# Minibinder variants against a bacterial antitoxin subunit

Target, the antitoxin subunit of a bacterial toxin-antitoxin system: MIEKSETFLEKIHECNQHKLRLSKAKRHLEKIMPLNEKNYKNLDDISMGFIDQLIFRFSKLQDTMGDKLFSSFLVLTGEDIKKMTFIDRLNRLEELAIINKNEWITLRTYRNDIAHEYSFNQDEVVASINIIYEISDQLIVIYDLFIEYCKNKLEFMK

Starting binder, 65 residues: MTAYERVGRRVIIGSLKPLGVKFIDEDIDRMMKMYSDLSKQNVKPFNYLLKVLTEEVIKVLKRNQ

In silico complex, binder last:
Amino acid sequence: MIEKSETFLEKIHECNQHKLRLSKAKRHLEKIMPLNEKNYKNLDDISMGFIDQLIFRFSKLQDTMGDKLFSSFLVLTGEDIKKMTFIDRLNRLEELAIINKNEWITLRTYRNDIAHEYSFNQDEVVASINIIYEISDQLIVIYDLFIEYCKNKLEFMK
Amino acid sequence: MTAYERVGRRVIIGSLKPLGVKFIDEDIDRMMKMYSDLSKQNVKPFNYLLKVLTEEVIKVLKRNQ
């Protein structure tokens, strides 16, 4: 129990760091969003750096949540995650009202798609950056609601 | 198709597979029409993509029952 709760809190700390950096990048980008091909082509190196941070931290927050945080939570609640498929885990989290399964899969599919497309089609790169900027708000909402759920349910977080 | 529509199509297809949803080309065509119609309504791209996936996924699942 103590070791499992310490592991869970460590994953929260990791997610908090990704969220912090994601939020900071979003604040710096606010005035130039949404992009079009013209202003994307003319971006300075500082703005490109914050775009890279946006994409990276969106990916890292989502990955850490899905691969580490949610898994650690399920272990805390007594689930045998070694016997659960990816979809089994999502179904269980949805039953607990922690996530919406379709929403989570959509976010992960965007995360996978942007990593593939970042280097190829400029108009799709621009569209993908604009989409990631928008959907990262929802990723942060999902994370914040999960943390609030945990604070209400788990004694060691009260 | 616009850049948003091309990205949206890939995300729709990529989302259906992990959900274990069986689909045919006509299903994708309907989802893309719904996506395109919603994109014209000044709705944020994620919101209309999620609406498409939620509504059409439910319909496909019910059809296969």

The site lay on target helices. Binder helix 1 ran from an acidic patch (target D113, D123, E124) past T109 to I105, while binder helix 3 covered a less polar surface around target T106, L107, Y110 and I135. Below, residues numbered up to 65 are the binder's and higher numbers are the target's. Structures and outcomes alike were computed, with no assay behind any verdict.

1. The first variant combined R6N and F46S. R6 had formed salt bridges with target D123 and E124, and F46 had packed against T106, L107 and I135. Carrying both substitutions, the design was predicted to bind more weakly than the start, which remained the running best. N6 kept only a hydrogen bond to E124 and S46 reached only I135, although K44 gained a salt bridge to E134. Lost charge pairing, lost nonpolar packing or both could have been responsible.

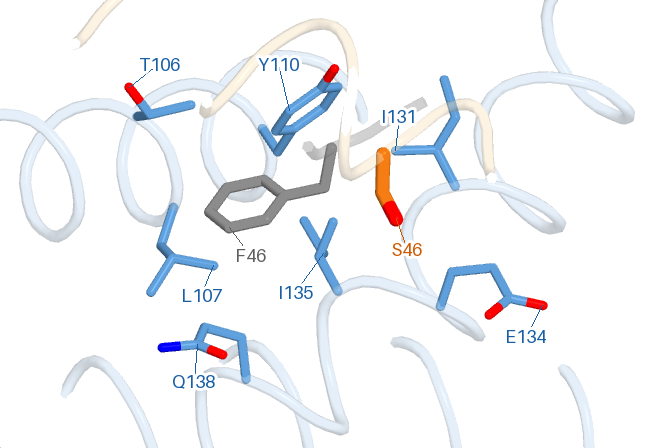
F46S, with the old side chain in gray, the new one in orange and target residues, including T106, L107 and I135, in blue. Here and below, any dashes link polar atoms that lie close in one sampled model; the text goes by what most predictions agree on, which may be fewer bonds.

2. Y4V replaced a tyrosine that had rested on target A127 and I131 and hydrogen-bonded to N130. The predicted outcome for binding was a decline, and Y4 stayed. V4 only grazed A127, probably because valine lacked both the reach of the ring and its hydroxyl.

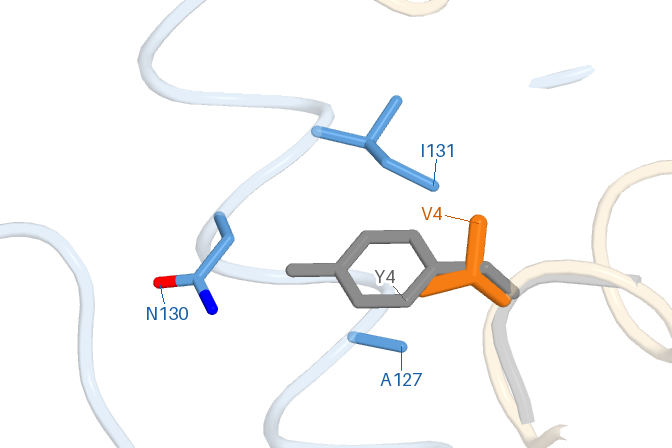
Y4V beside target A127, N130 and I131.

3. P18Q and L49V came together. P18 had only brushed target I87 and I105, while L49 had lain against T106 and Y110. With these substitutions, the complex was expected to be more stable, and the variant became the running best. Q18 packed against I105 and hydrogen-bonded to R108 and T109, V49 kept the leucine's partners, and L50 gained N102. The new hydrogen bonds and the removal of a proline from helix 1 were plausible reasons, but neither substitution was tested alone.

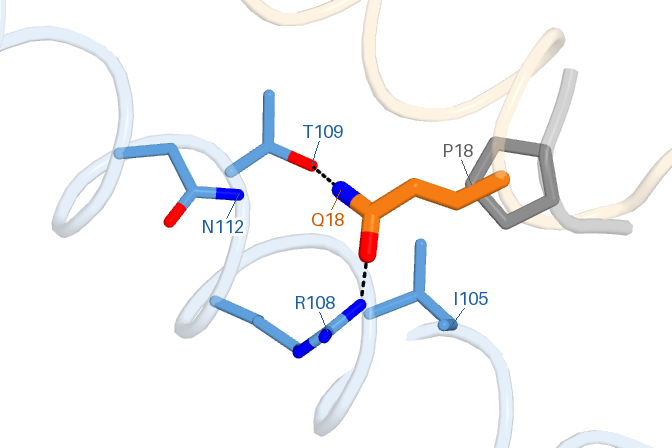
P18Q beside target I105, R108, T109 and N112.

4. N42G altered a loop residue with no lasting target contact, and L50V shortened a helix 3 residue that had touched target N102 and E103. The variant's computed affinity improved over the running best, and both substitutions were kept. G42 stayed clear of the target, V50 sat against E103 and T106, and N102 now packed with L53 and hydrogen-bonded to T54. The smaller side chain may have let helix 3 settle differently, or glycine may have eased the preceding loop.

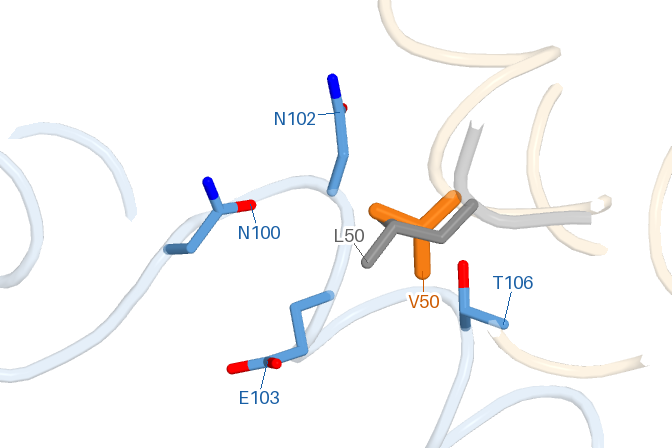
L50V beside target N102, E103 and T106.

5. V11W and Q18Y placed aromatic rings on helix 1. V11 had touched target T109, Y110 and D113, and Q18 had engaged I105, R108 and T109. Carrying the pair, the design was modelled as a weaker binder than the running best and was dropped. W11 reached I131 and I135 and hydrogen-bonded to T109 and the T106 backbone. Y18 reached F86 but lacked the glutamine's hydrogen bonds, and L19, F46 and L53 lost some packing. The added bulk may have disturbed the fit elsewhere.

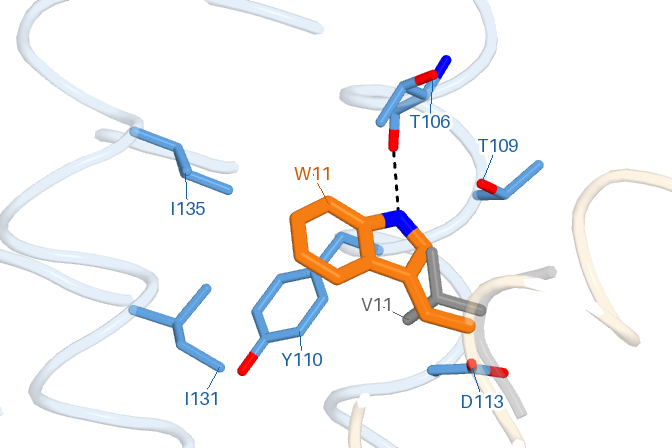
V11W among target T106, T109, Y110, I131 and I135.

6. V7H was paired with F46K. V7 had rested on target Y110 and E124, and F46 on E103, T106, L107, Y110 and I135. With these substitutions, the complex was predicted to be far less stable, and neither was kept. H7 met Y110 and S128 and hydrogen-bonded to D113. K46 touched only E134 and I135, and K44 lost its salt bridge to E134. A charge probably suited the phenylalanine's largely nonpolar site poorly, though histidine may have shared the blame.

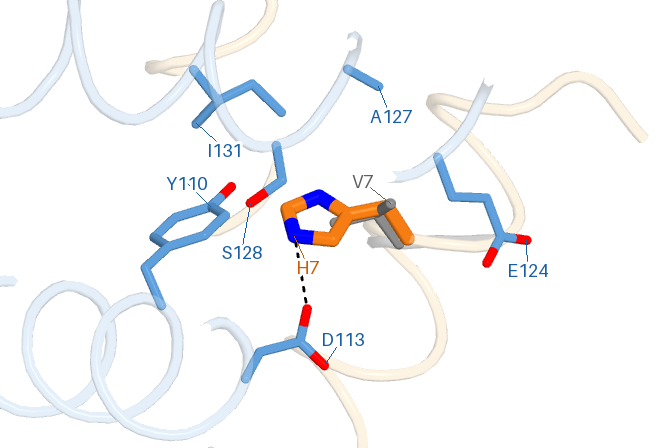
V7H among target Y110, D113, E124 and S128.

7. S15T and F46W enlarged the serine that had hydrogen-bonded to target T109 and the ring that had lain among T106, L107, Y110 and I135. Computed affinity declined relative to the running best, which stood. T15 kept the hydrogen bond and added I105, but Q18 lost its bond to R108. W46 lay against E134, I135 and Q138, suggesting that the larger ring did not fit the original site. The two effects could not be separated.

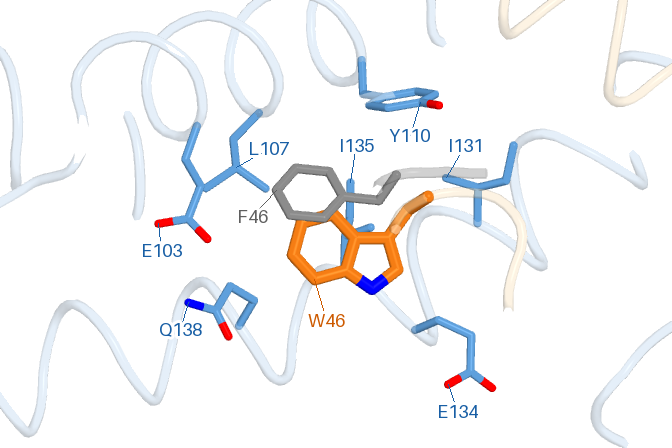
F46W among target L107, Y110, E134, I135 and Q138.

8. Y48I changed a helix 3 residue that had made no consistent contact with the target. The predicted outcome for binding was a large improvement, and this variant became the running best. I48 made no such contact either, so the contacts did not explain the gain. An effect on the binder's own packing was one possibility.

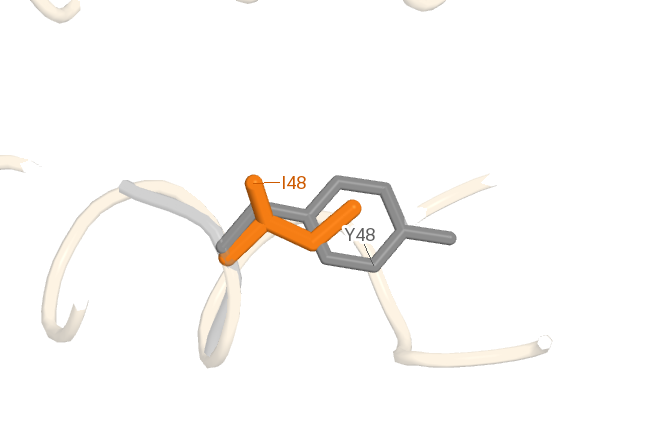
Y48I, with no target residue near enough to be drawn.

9. K22E reversed the charge of a loop residue with no regular partner on the target. Carrying it, the design was predicted to bind about as well as the running best, and K22 was retained. E22 also found no partner, which probably explained why the charge mattered little.

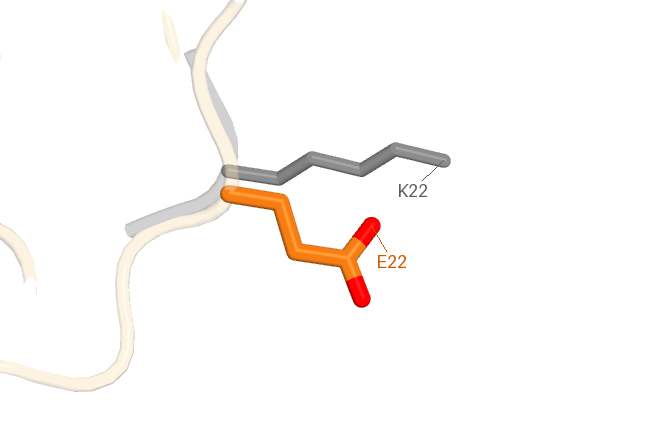
K22E, with no target residue close enough to appear.

10. S15A and L53Y changed the serine bonded to target T109 and the leucine resting on N102. The modelled outcome for binding was a decline, and both were discarded. A15 only skimmed I105 and T109, while Y53 still lay on N102. Q18 lost its packing with I105, and L19 with K101. The larger ring found no new partner and may have shifted the binder, though the missing hydroxyl could also have contributed.

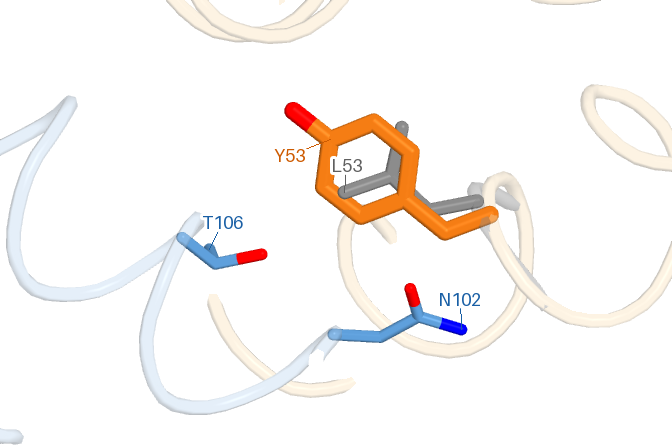
L53Y beside target N102 and T106.

11. R10N and F46A shortened two large side chains. R10 had formed salt bridges with target D113 and E124, and F46 had spanned E103, T106, L107, Y110, I135 and Q138. With this pair, the complex was expected to be less stable, and the running best stood. N10 hardly reached the acids and A46 touched only E134 and I135. N47 gained a hydrogen bond to Q138, while T54 lost its bond to N102. Either the lost charge or the lost ring could have accounted for the result.

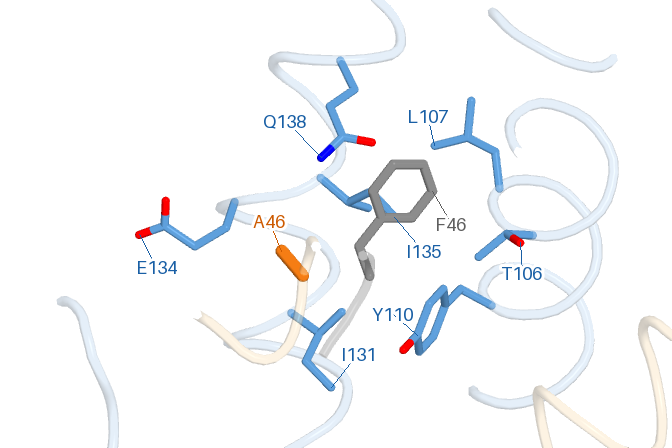
F46A among target T106, L107, Y110, E134 and I135.

12. S15A returned with F46V, again altering the partner of target T109 and the ring among T106, L107, Y110 and I135. Computed affinity was on par with the running best, so neither was adopted. A15 lost the hydrogen bond, V46 held Y110 and I135, V49 gained Y110, and V50 gained N102. Neighbouring residues may have compensated for the smaller nonpolar side chain. The result also hinted that L53Y had been the costlier part of variant 10.

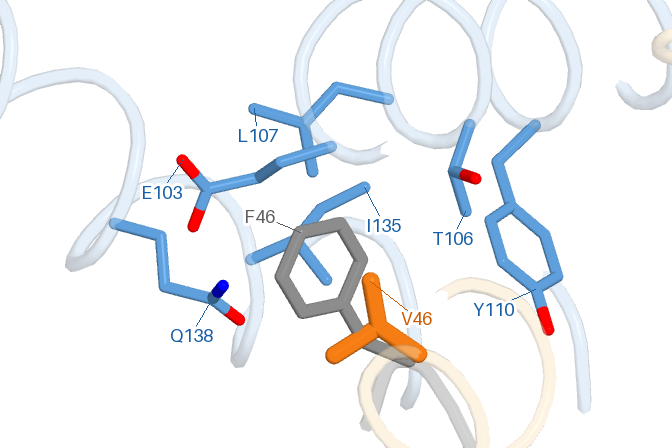
F46V among target T106, L107, Y110 and I135.

13. R10K and S15T were conservative substitutions of the arginine paired with target D113 and E124 and the serine bonded to T109. Carrying both, the design was predicted to be a weaker binder and was set aside. K10 kept the salt bridges, and T15 kept the hydrogen bond and added I105, but F46 lost Q138 and L53 lost N102. These contacts explained little. Lysine may have bridged the acids less well, or threonine, also present in variant 7, may have suited the helix poorly.

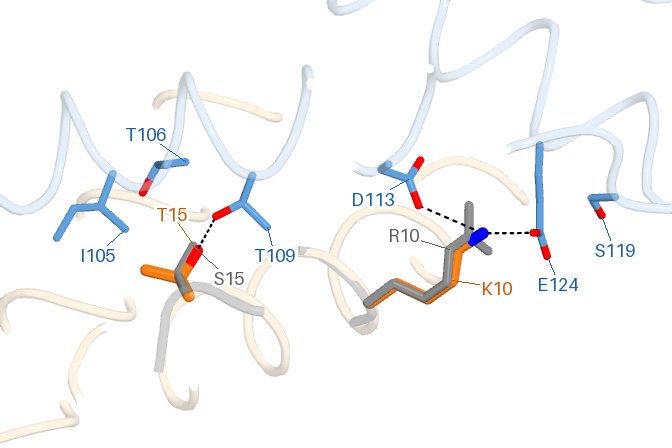
R10K and S15T beside target I105, T109, D113 and E124.

14. A3Y was combined with K44Y. A3 had sat against target D123 and E124, and K44 had formed a salt bridge with E134. With the two tyrosines, the complex was predicted to be much less stable, and neither was kept. Y3 made only glancing contact and Y44 had no lasting partner. R6 and V7 lost packing with E124, and I131 touched V7 instead of P45. Crowding at the start of helix 1 and the lost salt bridge were both plausible causes.

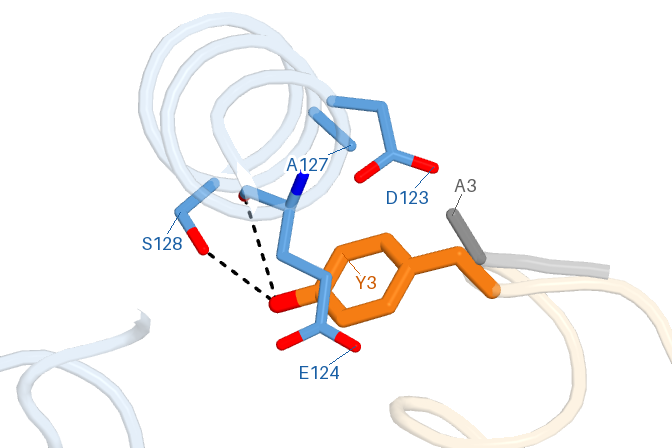
A3Y beside target D123, E124, A127 and S128.

15. G14T added a side chain where glycine had scarcely reached target T109. The variant's computed affinity was level with the running best, and G14 stayed. T14 packed against T109, and K44 and V49 gained packing, but Q18 lost its contact with I105 and its hydrogen bond to T109. The gains and losses may have cancelled.

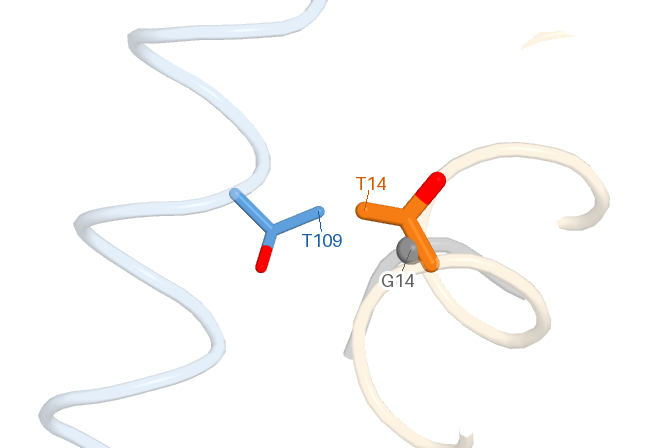
G14T beside target T109.

16. L19M and F46Y changed the leucine lying on target K101 and I105 and the ring spanning E103, T106, L107, Y110, I135 and Q138. Predicted affinity was about the same as for the running best, and neither was adopted. M19 touched only I105, and R10 gained E117. Y46 kept all the phenylalanine's partners and hydrogen-bonded to the E103 backbone. The site appeared to accommodate the hydroxyl, though any benefit may have been offset at position 19.

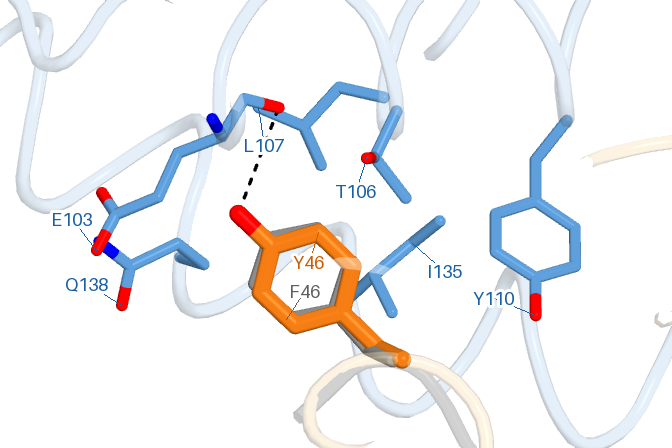
F46Y among target E103, T106, L107, Y110, I135 and Q138.

The best design overall was variant 8, which carried P18Q, N42G, Y48I, L49V and L50V. It was predicted to bind far better than the start, and its interface was modelled with confidence.

Final binder: MTAYERVGRRVIIGSLKQLGVKFIDEDIDRMMKMYSDLSKQGVKPFNIVVKVLTEEVIKVLKRNQ

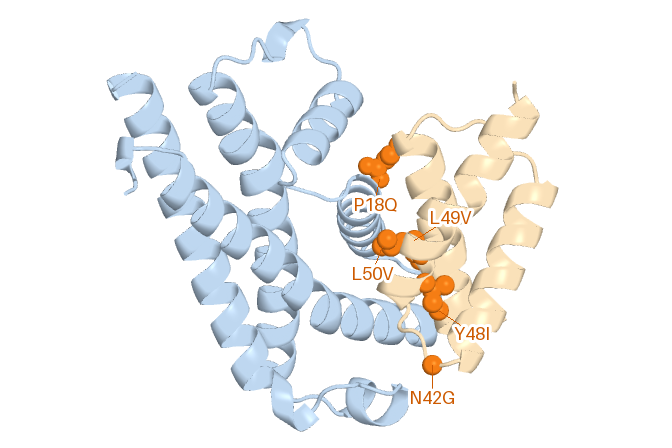
The final complex, with the target in pale blue, the binder in pale orange and the side chains that differ from the start as orange spheres.

On binder helix 1, the predictions favored a small residue at 3, tyrosine at 4, and arginines at 6 and 10 facing the target's acidic patch. They also favored compact valines at 7 and 11, and glutamine at 18 to hydrogen-bond with target R108 and T109. Serine suited 15, although its hydrogen bond was dispensable in one pairing. In the loop, K44 paired with target E134. On helix 3, position 46 did best with a largely nonpolar side chain reaching target Y110 and I135: phenylalanine, with tyrosine and valine tolerated. Valines served at 49 and 50, and L53 and T54 met target N102. Away from the interface, isoleucine was strongly favored over tyrosine at 48.

The predictions disfavored variants that put bulky rings at 3, 7, 11, 18 or 53, valine at 4, threonine at 15, or serine, alanine, lysine or tryptophan at 46, as well as those that replaced R6, R10 or K44. Apart from the preferences at 4 and 48, these rested on paired substitutions and were less certain for any single position.